Minibinder against Cyclobacteriaceae dihydrofolate reductase: design notes

The target is dihydrofolate reductase from Cyclobacteriaceae, the enzyme that reduces dihydrofolate to tetrahydrofolate. The sequence used may be a single domain of it.

Target sequence: MIISIIVAKATNNAIGLKGDLPWRLPADLKHFKKTTAGHHVIMGRKTFETLNKPLPGRTHLVITSNHNYKVPEGHEVVHSLEEAIAIGKEKGLEKIFILGGAEIYKLALPYSQEMIITEIEAFPEADTYFPDFDKENWVIFDKSIHHKDENNPFDFAFVTYRRKAVP

The binder is a 78-residue helical minibinder.

Starting design: MTIEEAMKEFAKKNKPYSDLFENIAKKNKGGKFSYRIKMVLSLHLEEGVDLLDKLFLLFNKEGKTFDDFYEMYEKYAQ

In silico complex, binder last:
Amino acid sequence: MIISIIVAKATNNAIGLKGDLPWRLPADLKHFKKTTAGHHVIMGRKTFETLNKPLPGRTHLVITSNHNYKVPEGHEVVHSLEEAIAIGKEKGLEKIFILGGAEIYKLALPYSQEMIITEIEAFPEADTYFPDFDKENWVIFDKSIHHKDENNPFDFAFVTYRRKAVP
Amino acid sequence: MTIEEAMKEFAKKNKPYSDLFENIAKKNKGGKFSYRIKMVLSLHLEEGVDLLDKLFLLFNKEGKTFDDFYEMYEKYAQ
């Protein structure tokens, strides 16, 4: 089973400010929806609550320490990332997506074989950052470069990283 | 394109989302149509995201609230 991180981050690793994205980038929202459609998505409780309700066509696994937390039917509460991974393996899933937040990305990095990163050429103010990772352990599998336009006011790239095989 | 014209087309395409819009309106009571709201709606909608982007700009240009958006949606989603 592939454990794939999906994230949009700026050049300074910014991913959030006060619970919001620190940019407007409609192309990234479209890319996220297309990439995750039909898959299981794993996230922390705070990230789940920003969605207002579960996203259509995705199965949500919500990580929280609150044993009384409830989610709508068809979605699941888990109490660790390892529990979410075990559910994906039990179901025979080929791929699961990690949606964050920052703490969940940090926990998921050691388990992940793939990162789908929207790399935004910007240095916004932020209070939340994508964790550091050793780029020497990763290769670029695919890269799609996009220039800013009327609707997307930043240059950005959709980059797929895959973990190198350890000798 | 006017707000009314854009809203008629948008509501026709997005009838199943009434509960989502209602929930956001209740949480945002009297508030503006913020980019955060536009983002959340964009993640949920299958169609009409381009119209939503136009409506977001028009509502903010005219100083209209998300309550105004929801009232117009209800009017045309029938």
């Amino acid at each position: 089973m592939i454990i794939s991180i999906i994230v949009a981050k700026a050049t300074n690793n910014a991913i959030g400010l006060k619970g919001d994205l620190p940019w407007r980038l409609p192309a990234d929202l479209k890319h996220f929806k297309k990439t995750t459609a039909g898959h299981h998505v794993i996230m922390g409780r705070k990230t789940f609550e920003t969605l207002n309700k579960p996203l259509p066509g995705r199965t949500h696994l919500v990580i929280t320490s609150n044993h009384n937390y409830k989610v709508p039917e068809g979605h699941e509460v888990v109490h660790s990332l390892e529990e979410a991974i075990a559910i994906g393996k039990e179901k025979g899933l080929e791929k699961i997506f990690i949606l964050g937040g920052a703490e969940i990305y940090k926990l998921a990095l050691p388990y992940s074989q793939e990162m789908i990163i929207t790399e935004i050429e910007a240095f916004p103010e932020a209070d939340t950052y994508f964790p550091d990772f050793d780029k020497e352990n990763w290769v670029i599998f695919d890269k799609s470069i996009h220039h800013k336009d009327e609707n997307n006011p930043f240059d950005f790239a959709f980059v797929t990283y895959r973990r190198k095989a350890v000798p | 394109m006017t707000i009314e014209e854009a809203m008629k087309e948008f509501a026709k395409k997005n009838k199943p989302y009434s509960d989502l819009f209602e929930n956001i309106a209740k949480k945002n009571k009297g508030g503006k149509f913020s980019y955060r709201i536009k983002m959340v709606l964009s993640l949920h909608l299958e169609e009409g995201v381009d119209l939503l982007d136009k409506l977001f700009l028009l509502f903010n240009k005219e100083g209209k609230t998300f309550d105004d958006f929801y009232e117009m949606y209800e009017k045309y989603a029938q």

Structures and binding outcomes here were all computed from predicted interfaces; nothing has been measured.

In the starting model, helix 3 of the binder supplied most of the contacts. Its Tyr35 packed on target Arg24 and hydrogen-bonded to the backbone of target Leu25, while Arg36 formed a salt bridge with target Asp20. Met39 and Leu43 covered a greasy patch of target Leu21, Leu29 and Phe32, with Leu43 also touching target Lys33. His44 reached target Lys53, Leu55 and Pro56 and hydrogen-bonded to the backbone of Leu51. The backbones of Ser42 and Leu45 bonded to target Lys33. At the edges, Leu20 on helix 2 packed on target Asn52 and Lys53, and Phe56 on helix 4 packed on target Arg24.

Each candidate below carried its mutations on the parent, meaning the best design so far, and replaced it only if it ranked better.

When introduced into this binder together, Y35D and L43I were predicted to impair binding to the target severely. Both positions are on helix 3. Tyr35 had held target Arg24 and the Leu25 backbone, and Leu43 had packed on target Leu29, Phe32 and Lys33. The model gave no trustworthy placement for the new side chains, so the contacts do not explain the drop or divide it between the two. The parent was kept.

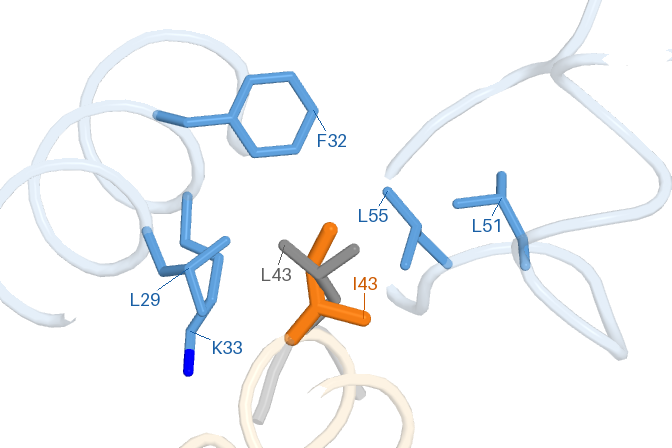
Close-up of L43I, with the old side chain gray, the new one orange and target residues including Leu29, Phe32 and Lys33 blue. Dashes in these pictures mark polar contacts in a single prediction; some don't hold up in repeat predictions, and the text doesn't count them.

Entry for N23Q, S42G and L43R; relative to the parent, predicted binding deteriorated sharply. Asn23, on helix 2, had only grazed target Asn52, whereas Ser42 gave a backbone hydrogen bond to target Lys33 and Leu43 packed beside it. No reliable pose came back. One likely factor is that L43R put a positive charge where a greasy side chain had met Leu29 and Phe32, close to the positive Lys33. The parent was unchanged.

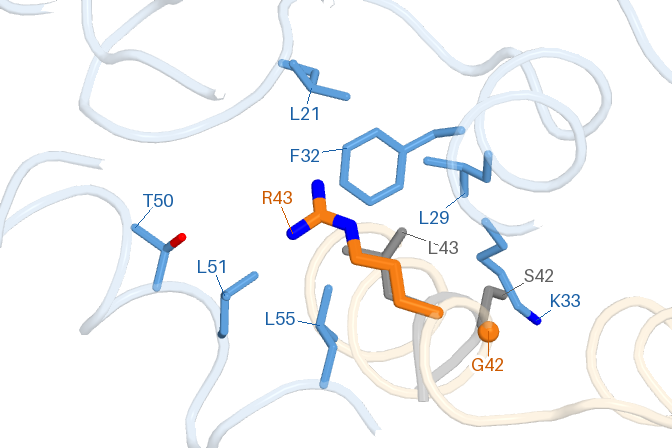
Close-up of L43R and S42G, laid onto the earlier design's pose, near target Leu29, Phe32 and Lys33.

After Y35E and D53S, the candidate was predicted to show rough parity in affinity with the parent. Glu35 still packed on target Arg24 and added a salt bridge to it, but the hydrogen bond to the Leu25 backbone was gone. Asp53, on helix 4, had only brushed target Pro26, and Ser53 held nothing steadily. Phe56 also lost its packing on Arg24. The new pairing of opposite charges may have offset these losses. The parent stayed.

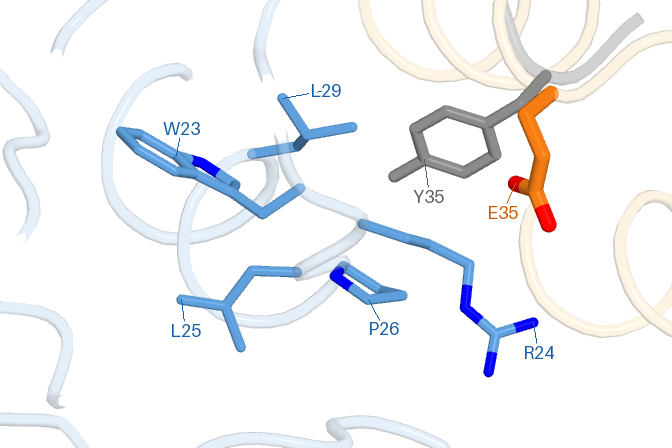
Close-up of Y35E with target Arg24, Leu25 and neighboring residues.

Here M39F, L45Y and F56W were examined together. Binding to the target was predicted to be about unaffected by them. Phe39 packed on target Leu21 and Leu29 as Met39 had, and Trp56 stayed on target Arg24 as Phe56 had. Residue 45, in the loop after helix 3, kept its backbone bond to target Lys33. Swapping one large hydrophobic side chain for another probably changed little. The parent carried on.

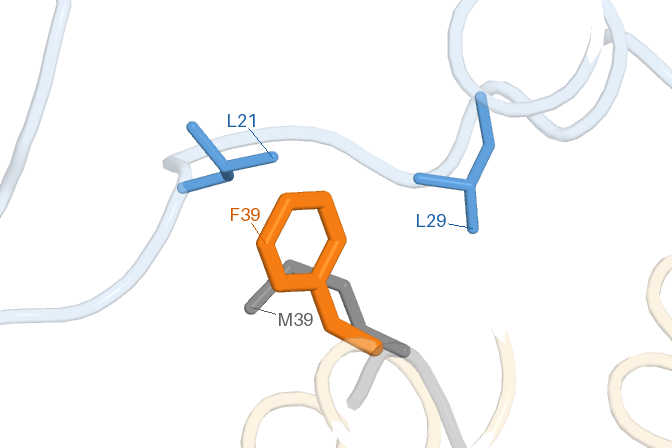
Close-up of M39F with target Leu21 and Leu29.

When introduced into this binder, K27L and V40F were predicted to impair binding to the target severely. Lys27 on helix 2 had only skimmed target Asn52, and Val40 on helix 3 had lightly touched target Thr50, Leu51 and Asn52. The new model could not place the binder reliably. Phenylalanine is much bulkier than valine, so crowding at position 40 is one possible cause. The parent was retained.

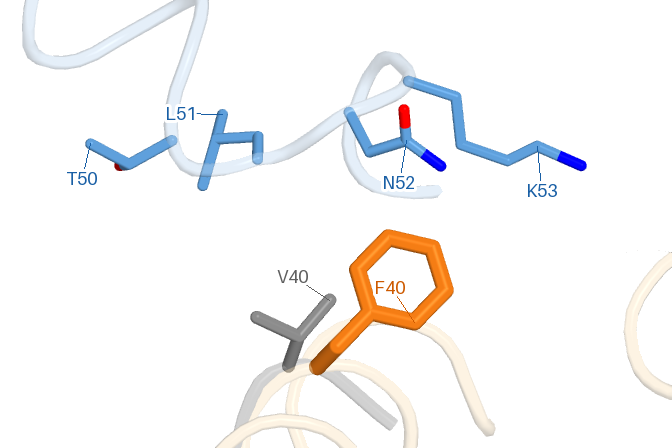
Close-up of V40F with target Thr50, Leu51, Asn52 and Lys53.

Entry for M39R and V40Y; relative to the parent, predicted binding deteriorated sharply. Met39 had packed on target Leu21 and Leu29, with Val40 lightly against Thr50, Leu51 and Asn52. Again no dependable pose emerged. A bulky tyrosine in place of a small valine may have been hard to fit, though M39R came with it and neither was tested alone. The parent did not change.

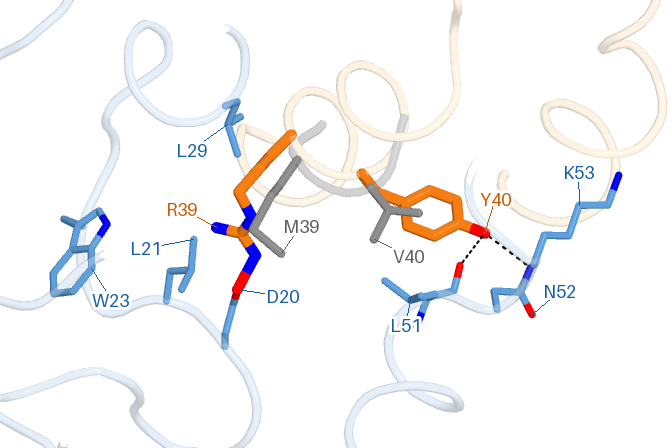
Close-up of M39R and V40Y near target residues including Leu21, Leu29 and Leu51.

After L20S and L45R, the candidate was predicted to show a plain loss in affinity relative to the parent. On helix 2, Leu20 had packed on target Asn52 and Lys53; Ser20 made only a hydrogen bond to Lys53. Arg45 kept the backbone bond to target Lys33. Arg36 gave up its salt bridge with target Asp20 for a backbone bond to it, while Tyr35 gained packing on target Leu21 and Trp23. The smaller, polar serine probably surrendered useful hydrophobic contact. The parent remained.

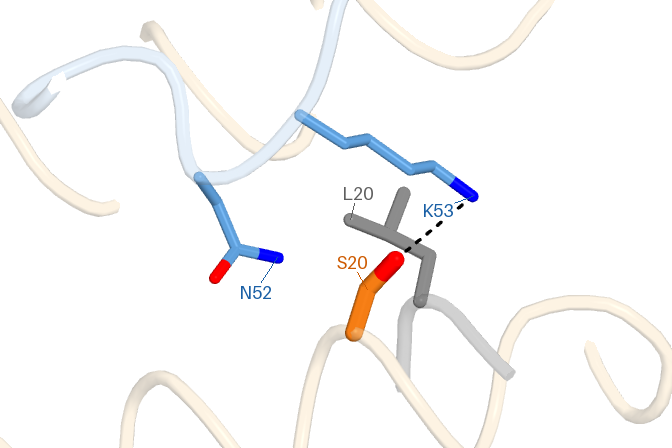
Close-up of L20S with target Asn52 and Lys53.

Here N23S and V49Q were examined. Binding to the target was predicted to be enhanced by them. Ser23 hydrogen-bonded to target Asn52, which Asn23 had merely grazed, and neighboring Ile24 now packed there too. Gln49, at helix 4, lost Val49's faint touch on target Lys33. His44 gained a bond to the Lys53 backbone, but Leu20 left Asn52, Tyr35 lost its Leu25 bond and Phe56 left Arg24. The small, polar serine may suit polar Asn52. This candidate became the parent, carrying Ser23 and Gln49.

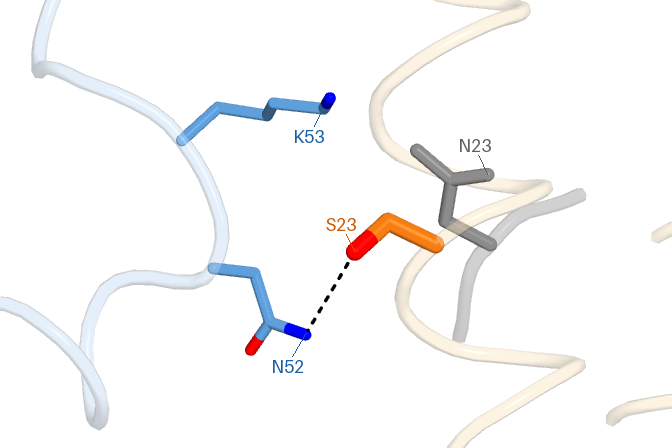
Close-up of N23S with target Asn52 and Lys53.

When introduced into this binder, I24L, H44N and L45F were predicted to impair binding to the target severely. In the parent, Ile24 packed on target Asn52, His44 covered target Lys53, Leu55 and Pro56 and bonded to the backbones of Leu51 and Lys53, and Leu45 gave its backbone bond to Lys33. No trustworthy pose was returned. Asparagine is smaller than histidine and lacks its aromatic ring, which may have weakened the hold on that loop. The parent was kept.

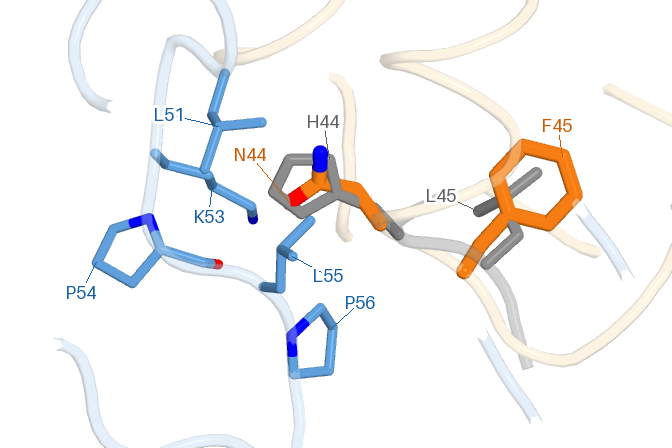
Close-up of H44N and L45F near target Leu51, Lys53, Pro54, Leu55 and Pro56.

Entry for K38F and D53W; relative to the parent, predicted binding improved. Neither old side chain had a steady partner. Phe38, on helix 3, packed on target Pro26 and Leu29; Trp53, on helix 4, packed on target Arg24, Pro26 and Asn151 and hydrogen-bonded to Asn151. Tyr35 regained its Leu25 backbone bond, Phe56 returned to Arg24, and Asp50 formed a salt bridge with target Lys30. Two large aromatics probably suited the hydrophobic surface around Pro26. Both were carried forward in the new parent.

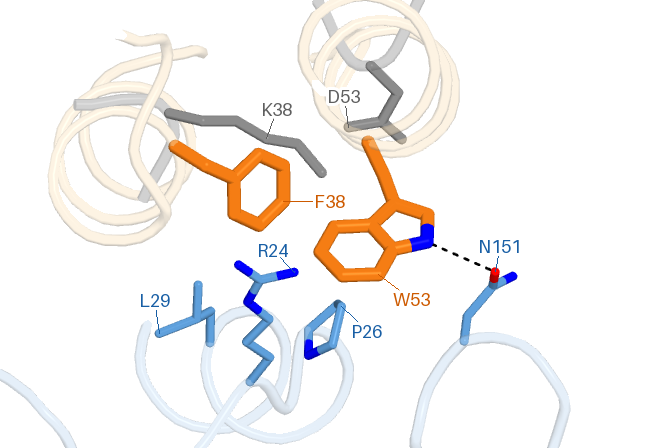
Close-up of D53W and K38F with target Arg24, Pro26, Leu29 and Asn151.

After R36N and F56Y, the candidate was predicted to show approximate parity in affinity with the parent. Arg36 had paired with target Asp20 and bonded to the Gly19 backbone; Asn36 scarcely met Asp20. Tyr56 exchanged Phe56's packing on target Arg24 for a hydrogen bond to it. The lost charge pair may have mattered little, or Tyr56 may have compensated. The parent stood.

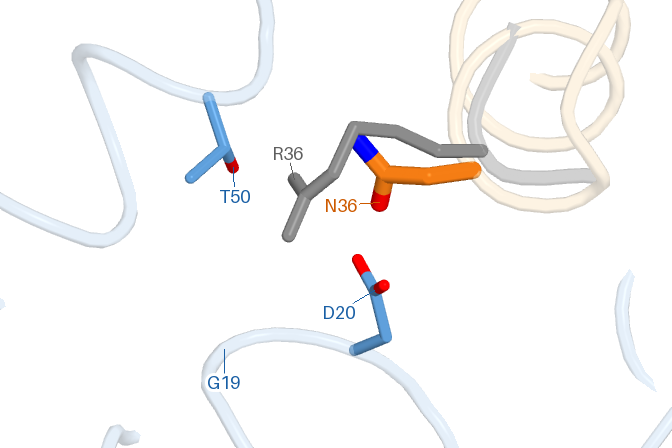
Close-up of R36N with target Gly19, Asp20 and Thr50.

Here Y35W, V40Q and L43F were examined. Binding to the target was predicted to be strongly diminished by them. Trp35 packed on target Arg24, Leu25, Pro26 and Leu29, but its hydrogen bond moved from the Leu25 backbone to that of Trp23. Gln40 traded packing on Leu51 for a bond to the Thr50 backbone. Phe43 touched more residues than Leu43, yet Phe38 lost Pro26 and His44 lost Leu55. The larger aromatics may have displaced these neighbors. The parent was unchanged.

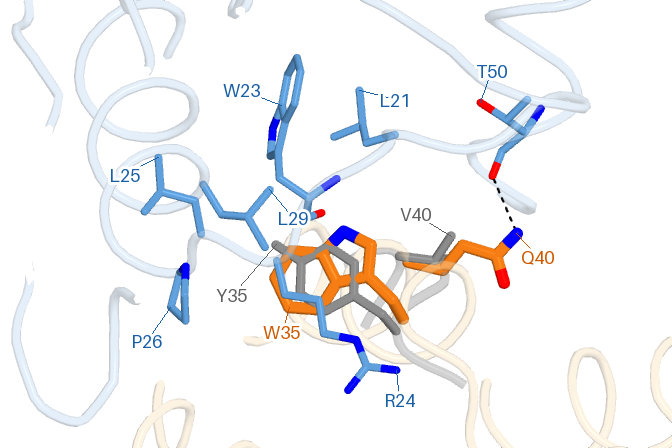
Close-up of Y35W and V40Q with target residues including Trp23, Leu25, Leu29 and Thr50.

When introduced into this binder, Y35R and L57I were predicted to impair binding to the target severely. Arg35 still packed on target Leu21, Trp23 and Arg24, but bonded to the Pro22 backbone instead of Leu25's. Leu57, on helix 4, had only grazed target Asn151, and Ile57 lost even that. Arg36 lost its salt bridge with Asp20, and His44 left Pro56. Placing one positive charge against another at Arg24 was probably unfavorable. The parent stayed.

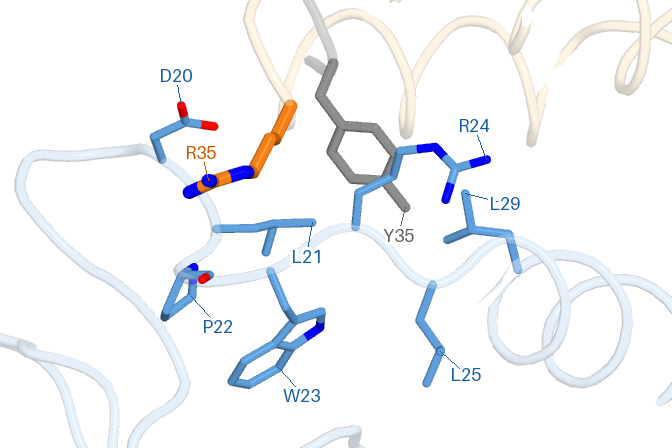
Close-up of Y35R with target residues including Pro22, Trp23, Arg24 and Leu25.

Entry for S18G and F38L; relative to the parent, predicted binding deteriorated sharply. Phe38 had packed on target Pro26 and Leu29, while Leu38 held neither steadily. Residue 18, on helix 2, had no steady target contact before or after. Leucine is smaller and not aromatic, which may explain the lost packing, though S18G could also have contributed. The parent was retained.

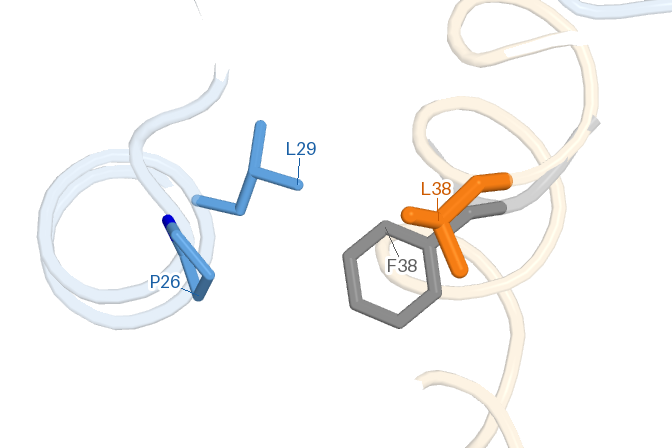
Close-up of F38L with target Pro26 and Leu29.

After R36G and L45V, the candidate was predicted to show near parity in affinity with the parent. Gly36 lost the salt bridge with target Asp20 and the bond to the Gly19 backbone. Val45 kept the backbone bond to Lys33, as expected of a contact that does not use the side chain. Gln49 meanwhile bonded to target Lys33 and the Pro26 backbone and packed on Lys30, which may have balanced the loss. The parent carried on.

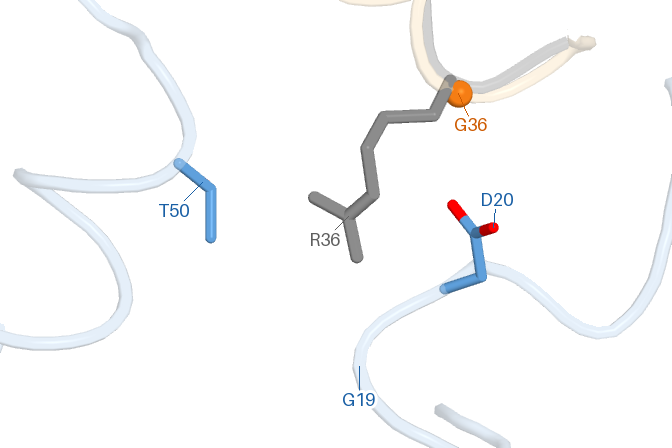
Close-up of R36G with target Gly19, Asp20 and Thr50.

Here P16Q, M39K and Y73F were examined. Binding to the target was predicted to be enhanced by them. Lys39 packed on target Leu21 and Leu29 as Met39 had, plausibly through the greasy part of its long side chain. Residues 16, in a loop, and 73, on helix 5, had no steady target contact before or after. Gln49 gained its contacts with Pro26, Lys30 and Lys33, while His44 lost its bond to the Lys53 backbone. The contacts do not show which mutation helped. All three entered the new parent.

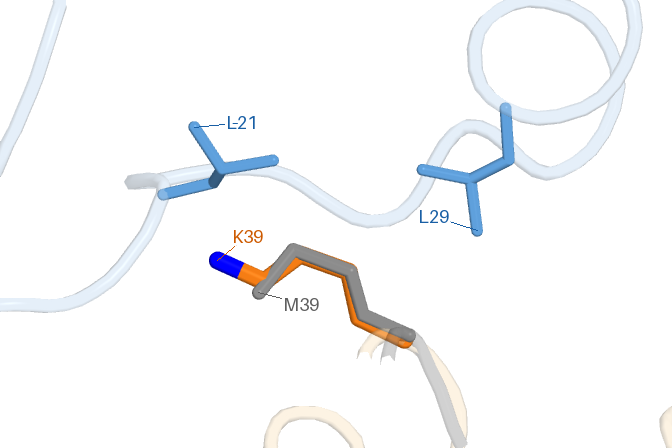
Close-up of M39K with target Leu21 and Leu29.

When introduced into this binder, Y35E and L43M were predicted to impair binding to the target severely. Glu35 lost Tyr35's hold on target Arg24 and the Leu25 backbone, and only skimmed Asp20, a residue of like charge. Met43 packed on target Leu29, Phe32, Leu51 and Leu55, more than Leu43 had, but Phe38 came away from Pro26 and Leu29. The loss of Tyr35's contacts probably outweighed what Met43 added. The parent remained.

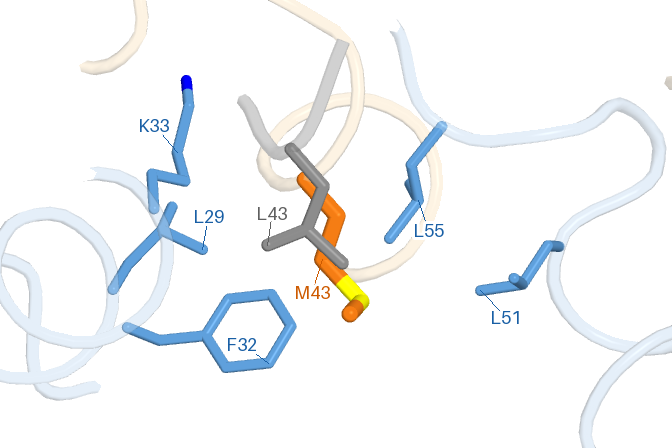
Close-up of L43M with target Leu29, Phe32, Lys33, Leu51 and Leu55.

The best design overall was therefore the candidate with P16Q, M39K and Y73F, built on N23S, V49Q, K38F and D53W. It was predicted to bind far better than the starting design.

Final design: MTIEEAMKEFAKKNKQYSDLFESIAKKNKGGKFSYRIFKVLSLHLEEGQDLLWKLFLLFNKEGKTFDDFYEMFEKYAQ

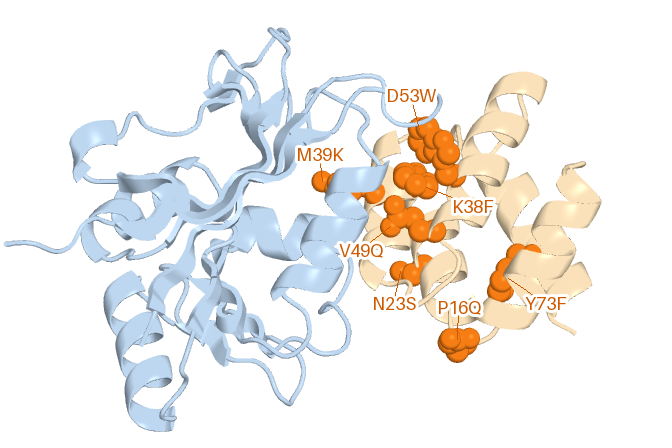
The whole final complex, target pale blue and binder pale orange, with side chains that differ from the start as orange spheres.

The predictions favor a binder that covers the surface around target Pro26 and Leu29 with large aromatics. Phe38 and Trp53 arrived together in a better-ranked design, and the candidate with Leu38 fared far worse. Tyrosine is the safest choice at position 35, where it meets Arg24 and the Leu25 backbone: Asp, Trp and Arg each appeared in much weaker candidates, and Glu was neutral once and much worse later. Leucine should stay at 43, facing Phe32, since Ile, Arg, Phe and Met all came with large losses. Val40 is also best left alone, as Phe, Tyr and Gln there fared no better. These losses always involved companion mutations, so no single replacement is proven at fault.

Position 39 needs a long or large side chain that can lie on Leu21 and Leu29; Met, Phe and Lys all managed this, while Arg was tried only beside V40Y. Near Asn52 and Lys53, a small polar Ser23 beside a hydrophobic Leu20 looks favorable, and His44 is worth keeping against Lys53, Leu55 and Pro56. An aromatic at 56 suits Arg24, with Phe, Trp and Tyr about equal. Asp50 and Gln49 offer suitable partners for Lys30 and, for Gln49, Lys33. The Arg36 pairing with Asp20 appears dispensable, though both tests included other changes. At 45 the backbone makes the contact, yet Arg and Phe appeared in weaker candidates, so Leu, Val or Tyr is the more cautious choice.